# Nanobody mutations at a dehydratase surface

The target is beta-hydroxyacyl-ACP dehydratase from Gammaproteobacteria.

Target sequence: MQFSIPRDHPALPGHFPGQPIVPGVLLLERVFAAIAARAPVAGAAGPWRLPQVKFLQPLLPGQVARVELDGGDGGRWRFRVLRGDALLASGEVRA

Starting nanobody, numbered sequentially along the chain: DVQLVESGGGLVQAGGSLRLSCAASGFTFRAFYMYWGRQAPGKGREWVSGIFSDDDSTAYASSVKGRFTISRDNAKNTLYLQMNNLKPEDTALYYCARLALDYRSGEWEVHRHWGQGTQVTVSS

Folding the sequences together gives this model.
């Protein structure tokens, strides 16, 4: 799933005026949307857990990123958020 | 408390249209990814469409793309699903939902909040 965060997003003005950086929670929002699209939540009423999340490099507004998912067996997903070949974030979701 | 109340469902003939609404309260509506899911009888829940907190960008399941349109009105705290060219296989209980990130017990959690749903029945 590819995405970009617009420069005028309401969350950006408080994040380094003049050089805004996309907050990590917006990257995770895209990860969860990707998982929800592939794994319907019937029978899984509890919260998903993120035992491991690493934010490795920033995403600037307007830059294109994508989510890559691996797994899904037993409700375990590994994710990567990438800009081209650059790894921006990675982690695990246990649904 | 988070509350999501769906409305606008009903019985409609194939080829018809419906507009679903989801009234939201108890949270800052614009700040969250929101989506519609549905559950047909005897099947699991299916994600239908989502709208992101950023610039209201949208995504759709392939089965509804081109027929359904998700939107929201942040001033009214309301999520919408316009459903056109309905088919019998669209028959389901439709839910709106919110995803929220929370830091608890030493790790991040994703909480999903769901409404009670509104029934859509499409006759052939």
């Amino acid at each position: 799933m590819q995405f970009s965060i617009p420069r005028d997003h309401p969350a950006l003005p408080g994040h380094f005026p003049g050089q805004p950086i996309v907050p990590g929670v917006l990257l995770l929002e895209r990860v969860f949307a990707a998982i929800a699209a592939r794994a319907p939540v019937a029978g899984a009423a509890g919260p998903w857990r993120l035992p491991q999340v690493k934010f490795l490099q920033p995403l600037l507004p307007g830059q294109v990123a994508r989510v890559e998912l691996d797994g899904g067996d037993g409700g375990r997903w590994r994710f990567r958020v990438l800009r081209g070949d650059a790894l921006l974030a990675s982690g695990e979701v246990r649904a | 408390d988070v509350q999501l109340v769906e409305s606008g469902g009903g019985l409609v003939q194939a080829g018809g249209s419906l507009r679903l609404s989801c009234a939201a309260s108890g949270f800052t509506f614009r700040a969250f990814y929101m989506y519609w899911g549905r559950q047909a009888p005897g099947k699991g829940r299916e994600w239908v469409s989502g709208i992101f907190s950023d610039d209201d960008s949208t995504a759709y399941a392939s089965s509804v793309k081109g027929r359904f349109t998700i939107s929201r009105d942040n001033a009214k705290n309301t999520l919408y699903l316009q459903m056109n060219n309905l088919k019998p296989e669209d028959t389901a209980l439709y839910y709106c939902a919110r995803l929220a990130l929370d830091y608890r017990s030493g790790e991040w959690e994703v909480h999903r909040h769901w409404g009670q749903g509104t029934q859509v029945t499409v006759s052939s």

Every structure and binding outcome here comes from computation rather than experiment.

## Round 1: Phe52Leu + Leu101Arg

Judged against the starting design, our first baseline, the Phe52Leu + Leu101Arg variant's predicted hold on the target is looser. In the baseline, CDR2's Phe52 lies against target helix residues Glu29, Arg30 and Ala33, while CDR3's Leu101 meets target Val25, Leu28 and Phe32. The variant cannot be placed reliably. Losing the ring or bringing charge to a nonpolar patch could each be responsible.

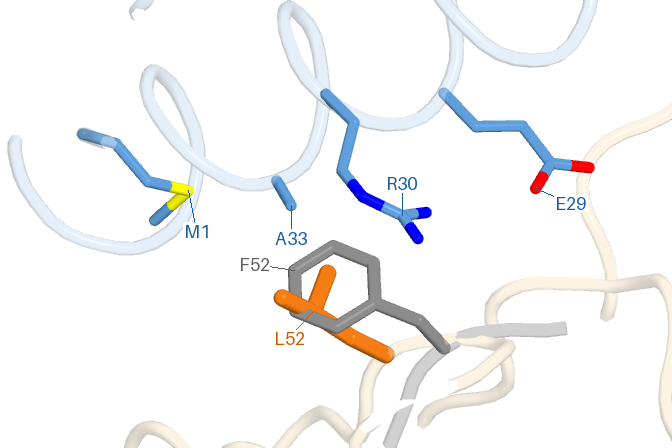
Phe52Leu, with the old side chain gray, the new one orange, and target Met1, Glu29, Arg30 and Ala33 blue. In every panel, a dashed line is a polar contact in that particular model; only those that persist from model to model count as bonds in the text.

## Round 2: Asp55Gly + Glu109Asp

The Asp55Gly + Glu109Asp variant is predicted to be a weaker binder than the baseline. Asp55 in CDR2 touches target Pro6, and Glu109 in CDR3 touches target Pro47 and forms a salt bridge with target Arg49. Aspartate keeps the charge but may be too short for that bridge, although no dependable model emerges to show this.

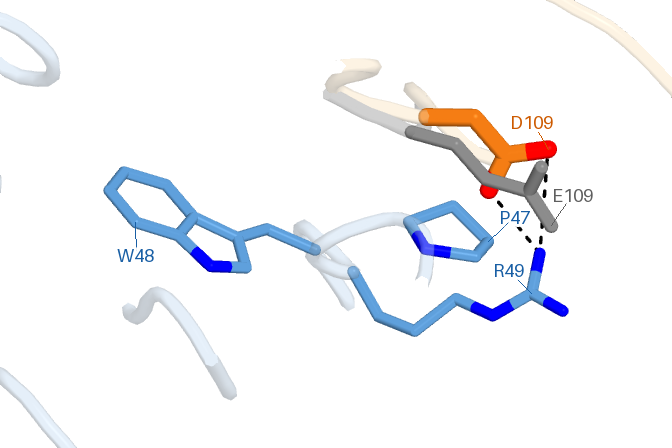
Glu109Asp beside target Pro47, Trp48 and Arg49.

## Round 3: Tyr33Arg + Ser53Thr

Predicted binding after Tyr33Arg + Ser53Thr is about the same, so the baseline stays. In CDR1, Arg33 hydrogen-bonds to the backbone of target Glu29 and rests against target Phe32 and Ala33, close to where tyrosine sits. In CDR2, Thr53 loses serine's hydrogen bonds to target His9 and Glu29. Framework Trp47 picks up target Pro40 and Gly43, so gains may offset losses.

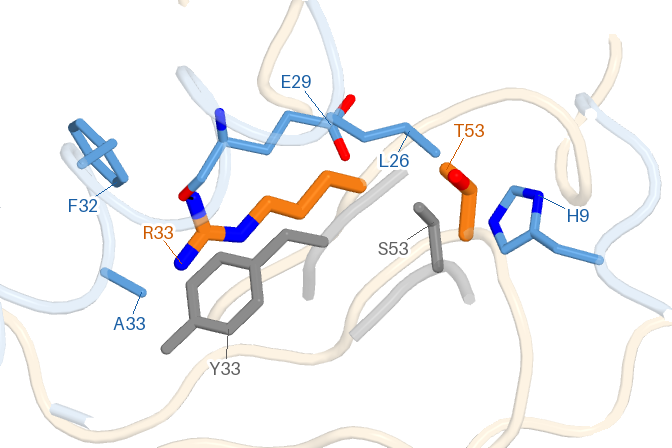
Tyr33Arg + Ser53Thr among target His9, Glu29, Phe32 and Ala33.

## Round 4: Ser53Asn + Glu107Met

Against the baseline, the Ser53Asn + Glu107Met variant's modelled hold is neither firmer nor looser. Asn53 only grazes target His9, and CDR3's Met107 keeps target Arg49 and Leu50 but leaves Pro51. Binder Tyr33 also loses target Glu29. Serine's hydrogen bonds again look dispensable, and neither mutation is kept.

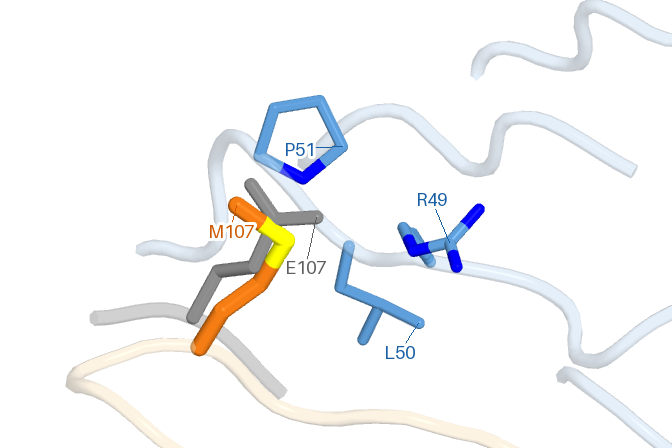
Glu107Met beside target Arg49, Leu50 and Pro51.

## Round 5: Ser53Lys + Leu101Asp

The Ser53Lys + Leu101Asp variant is expected to bind more weakly than the baseline, and its placement is uncertain. Lysine needs more room than serine beside target His9 and Glu29, while aspartate brings charge toward nonpolar target Val25, Leu28 and Phe32. Together with round 1, this suggests that binder position 101 tolerates charge poorly, though neither round isolates it.

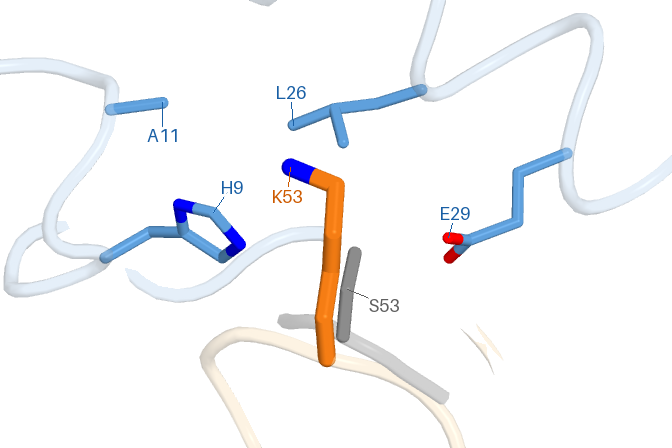
Ser53Lys, laid onto the baseline's pose, near target His9, Leu26 and Glu29.

## Round 6: Trp108Arg + Glu109Tyr

Computed binding after Trp108Arg + Glu109Tyr is weaker. In the baseline, CDR3's Trp108 rests on target Leu50, a strand residue, and their backbones hydrogen-bond. Arginine replaces that broad ring with a flexible, charged chain, and tyrosine cannot form Glu109's salt bridge to target Arg49. Either loss might explain why no convincing complex emerges.

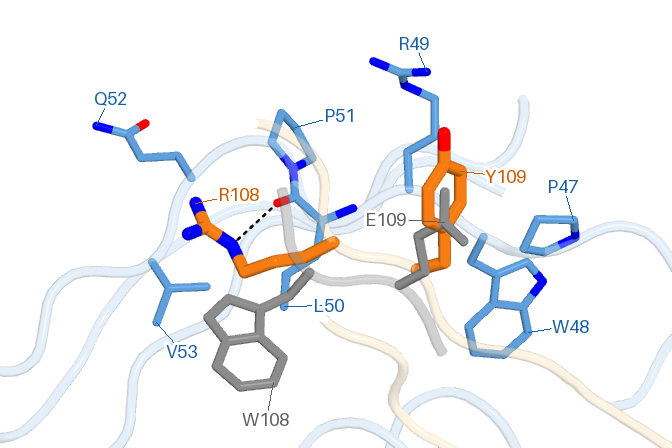
Trp108Arg + Glu109Tyr along target Pro47 through Val53.

## Round 7: Asp54Val + Val110Arg

Compared with the baseline, the Asp54Val + Val110Arg variant has a looser predicted hold. CDR2's Asp54 contacts target Ile5, Pro6 and His9 and forms a salt bridge with target Arg30. CDR3's Val110 sits against target Phe32 and Trp48, pairing backbones with the latter. A long, charged arginine plausibly fits badly there, but the variant has no trustworthy pose and either mutation could contribute.

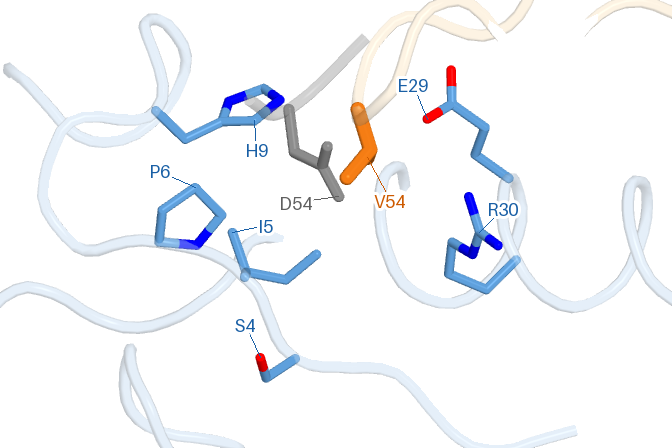
Asp54Val near target Ile5, Pro6, His9 and Arg30.

## Round 8: Glu107Leu

The Glu107Leu variant is essentially no different from the baseline in predicted binding, and is not kept. Leucine still touches target Arg49 but gives up Leu50 and Pro51, while framework Arg45 gains target Val41. Since methionine is also tolerated in round 4, binder position 107 seems not to need its charge.

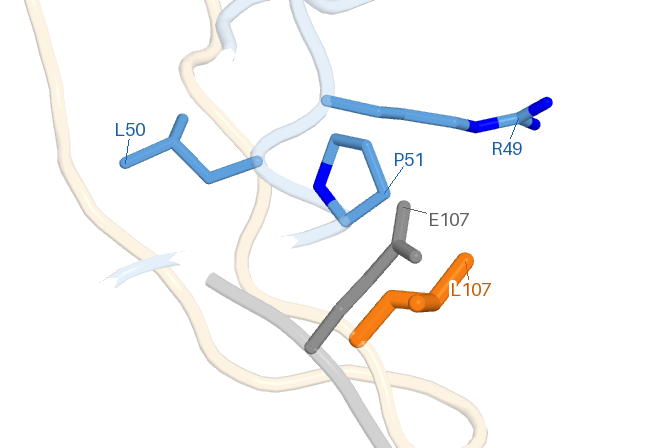
Glu107Leu beside target Arg49, Leu50 and Pro51.

## Round 9: Phe52Tyr

Modelled binding after Phe52Tyr is weaker. The mutation adds only a hydroxyl to the ring lying against target Glu29, Arg30 and Ala33, yet the nanobody no longer settles into a clear position. The hydroxyl may crowd the helix or be costly to remove from water.

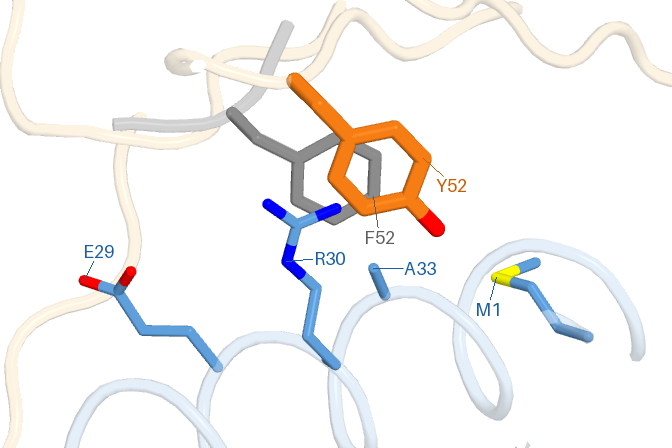
Phe52Tyr near target Met1, Glu29, Arg30 and Ala33.

## Round 10: Trp108Ser + Glu109Tyr

Judged against the baseline, the Trp108Ser + Glu109Tyr variant's computed hold is looser, with no reliable complex. Serine offers target Leu50 little surface, and tyrosine again removes the charge facing target Arg49. Because round 6 shares Glu109Tyr, we cannot pin either result on losing the tryptophan.

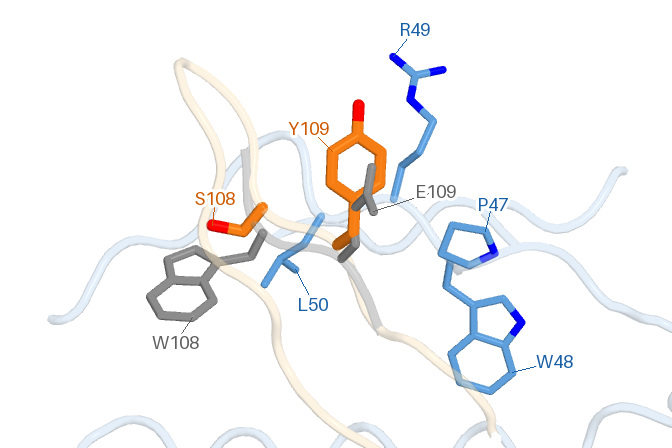
Trp108Ser + Glu109Tyr along target Pro47 through Leu50.

## Round 11: Phe52Glu + Val110Phe

The Phe52Glu + Val110Phe variant is a weaker predicted binder than the baseline. Glutamate would put a negative charge near target Glu29, and phenylalanine may overfill valine's place against target Phe32 and Trp48. Both explanations rest on the baseline structure, since the variant's is uncertain.

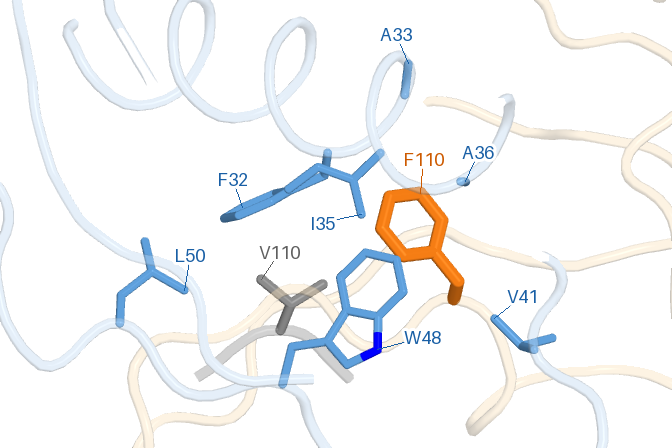
Val110Phe, laid onto the baseline's pose, near target Phe32, Ala36 and Trp48.

## Round 12: Ser57Met

Binding after Ser57Met is predicted to be weaker. In CDR2, Ser57 hydrogen-bonds to target Arg30, and methionine is a poor substitute for its hydroxyl. The variant cannot be positioned with confidence, but the result suggests that this arginine favors a polar partner.

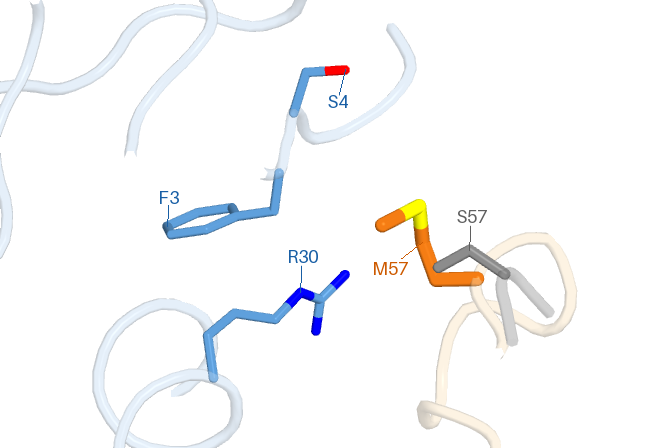
Ser57Met near target Phe3, Ser4 and Arg30.

## Round 13: Asp54Gly

Against the baseline, the Asp54Gly variant's predicted hold is far firmer, and it becomes the new baseline. Glycine merely brushes target His9, giving up target Ile5 and Pro6 and the salt bridge to target Arg30. Binder Tyr33 also loses its hydrogen bond to target Glu29.

These losses do not explain the gain. Glycine may let CDR2 turn with less strain, or spare it the cost of partly burying a carboxylate. A salt bridge in a model does not guarantee that a residue helps overall.

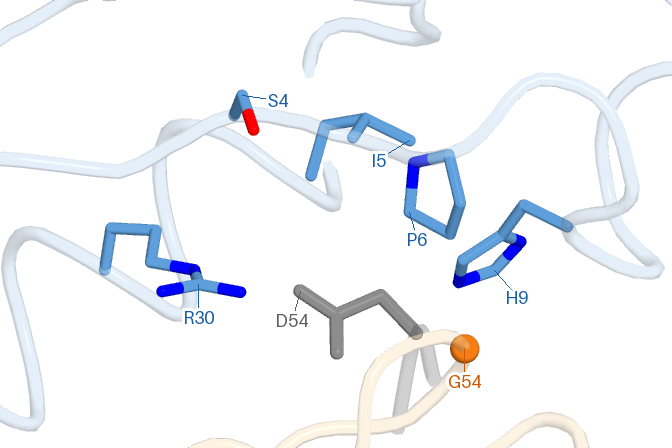
Asp54Gly near target Ile5, Pro6, His9 and Arg30.

## Round 14: Phe52Tyr

The Phe52Tyr variant, now carrying Gly54, is predicted to bind more weakly than the new baseline. Tyrosine keeps phenylalanine's contacts with target Glu29, Arg30 and Ala33, while binder Glu107 loses target Leu50 and Pro51. The local contacts offer no explanation, but the extra hydroxyl is disfavored in both backgrounds.

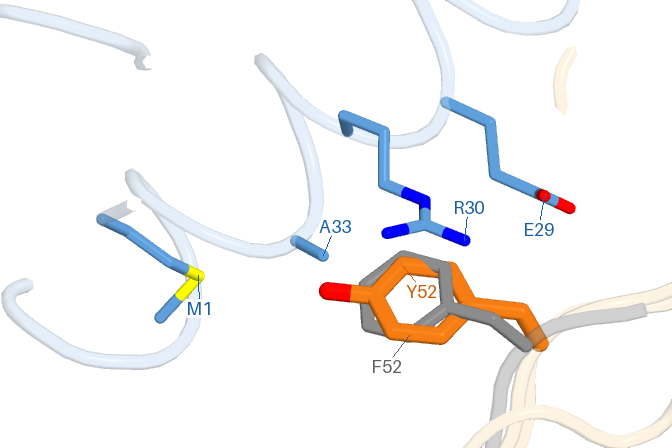
Phe52Tyr beside target Met1, Glu29, Arg30 and Ala33.

## Round 15: Leu101Ile + Gly106Trp

Computed binding after Leu101Ile + Gly106Trp is stronger, and both CDR3 mutations join the baseline. Leu101 at this stage touches target Val25 and Leu28, whereas Ile101 touches target Leu28 and Glu29. Binder position 106 makes no lasting target contact before or after.

Nearby, binder Trp108 gains target Phe55, while binder Glu107 loses target Leu50 and Pro51. The loop may be settling into a more favorable shape, but neither mutation can take the credit alone.

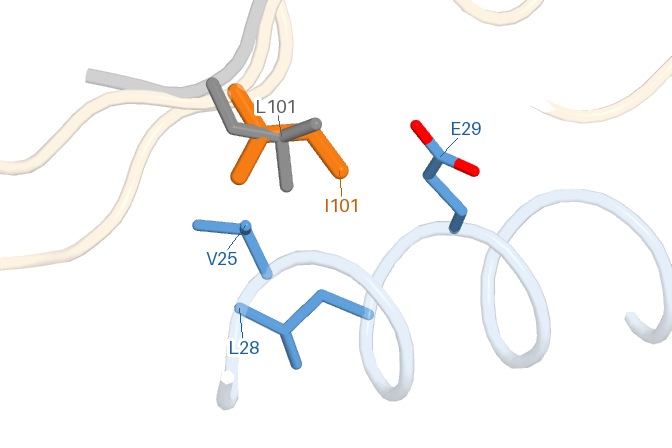
Leu101Ile beside target Val25, Leu28 and Glu29.

## Round 16: Ser57Gln + Arg112Gln

Judged against that baseline, the Ser57Gln + Arg112Gln variant's modelled hold is firmer, and both mutations carry forward. Gln57 keeps the hydrogen bond to target Arg30 and adds one to the backbone of target Ser4. Glutamine is about as long as round 12's methionine, so polarity may be what distinguishes them.

In CDR3, Gln112 retains target Phe32 but loses arginine's contact with target Trp48 and its hydrogen bonds to the backbone of target Ala42, Ala45 and Gly46. Gln57 offers the more obvious explanation, although the mutations are not tested separately.

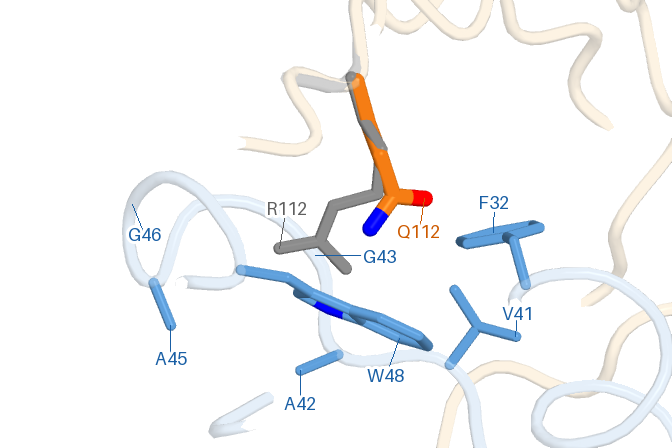
Arg112Gln near target Phe32, Ala42, Ala45, Gly46 and Trp48.

## Round 17: Phe52Gly + His111Trp

The Phe52Gly + His111Trp variant is predicted to be a far weaker binder than the baseline, and yields no credible pose. Glycine removes the whole ring from against target Glu29, Arg30 and Ala33, while tryptophan adds bulk where CDR3's His111 meets target Pro47. Losing Phe52 fits the earlier pattern, but tryptophan may contribute too.

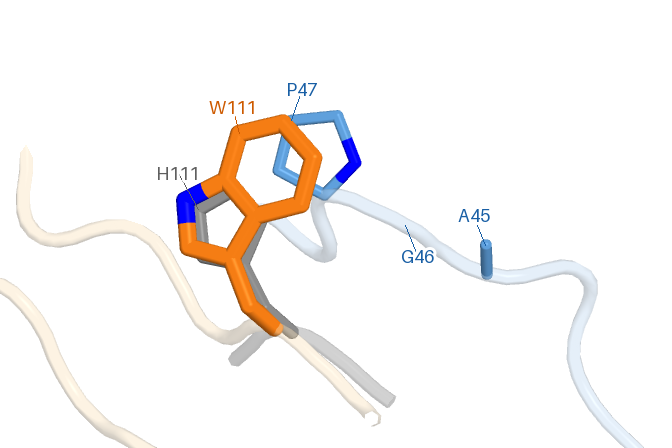
His111Trp near target Ala45, Gly46 and Pro47.

## What this target wants

The best design overall is the round 16 variant, carrying Asp54Gly + Ser57Gln + Leu101Ile + Gly106Trp + Arg112Gln. Its interface is confidently modelled, and its predicted binding is far stronger than the start's.

Final sequence: DVQLVESGGGLVQAGGSLRLSCAASGFTFRAFYMYWGRQAPGKGREWVSGIFSGDDQTAYASSVKGRFTISRDNAKNTLYLQMNNLKPEDTALYYCARLAIDYRSWEWEVHQHWGQGTQVTVSS

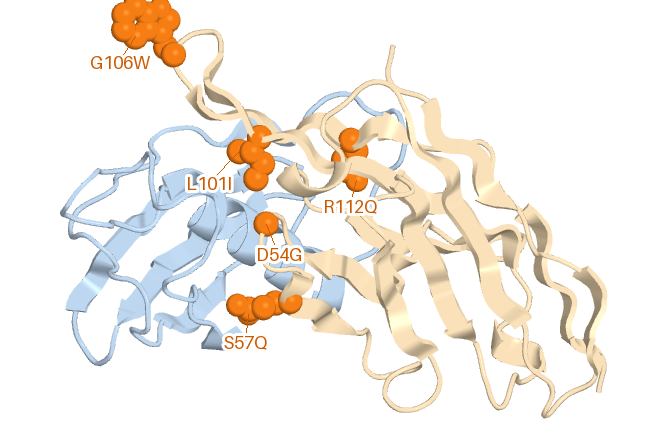
The final complex, with the target pale blue, the binder pale orange, and side chains that differ from the start as orange spheres.

In CDR2, the predictions favor phenylalanine at 52 against the target helix, glycine at 54, and a polar side chain such as glutamine at 57, reaching target Arg30 and Ser4.

In CDR3, they favor nonpolar side chains against the target's helix and strand: Ile101 on target Val25 and Leu28, Trp108 on target Leu28, Val53 and Phe55, and compact Val110 on target Phe32 and Trp48. Binder residues 108 and 110 also pair backbones with target Leu50 and Trp48. Glu109 seems worth keeping, although its salt bridge is absent from the final model. These CDR3 preferences rest on paired mutations and are less certain.

Binder positions 33, 53 and 107 tolerate some change. The predictions argue against replacing Phe52, even with tyrosine, and against methionine at 57. More tentatively, they disfavor charge at 101, bulk at 110, and losing Trp108 and Glu109 together.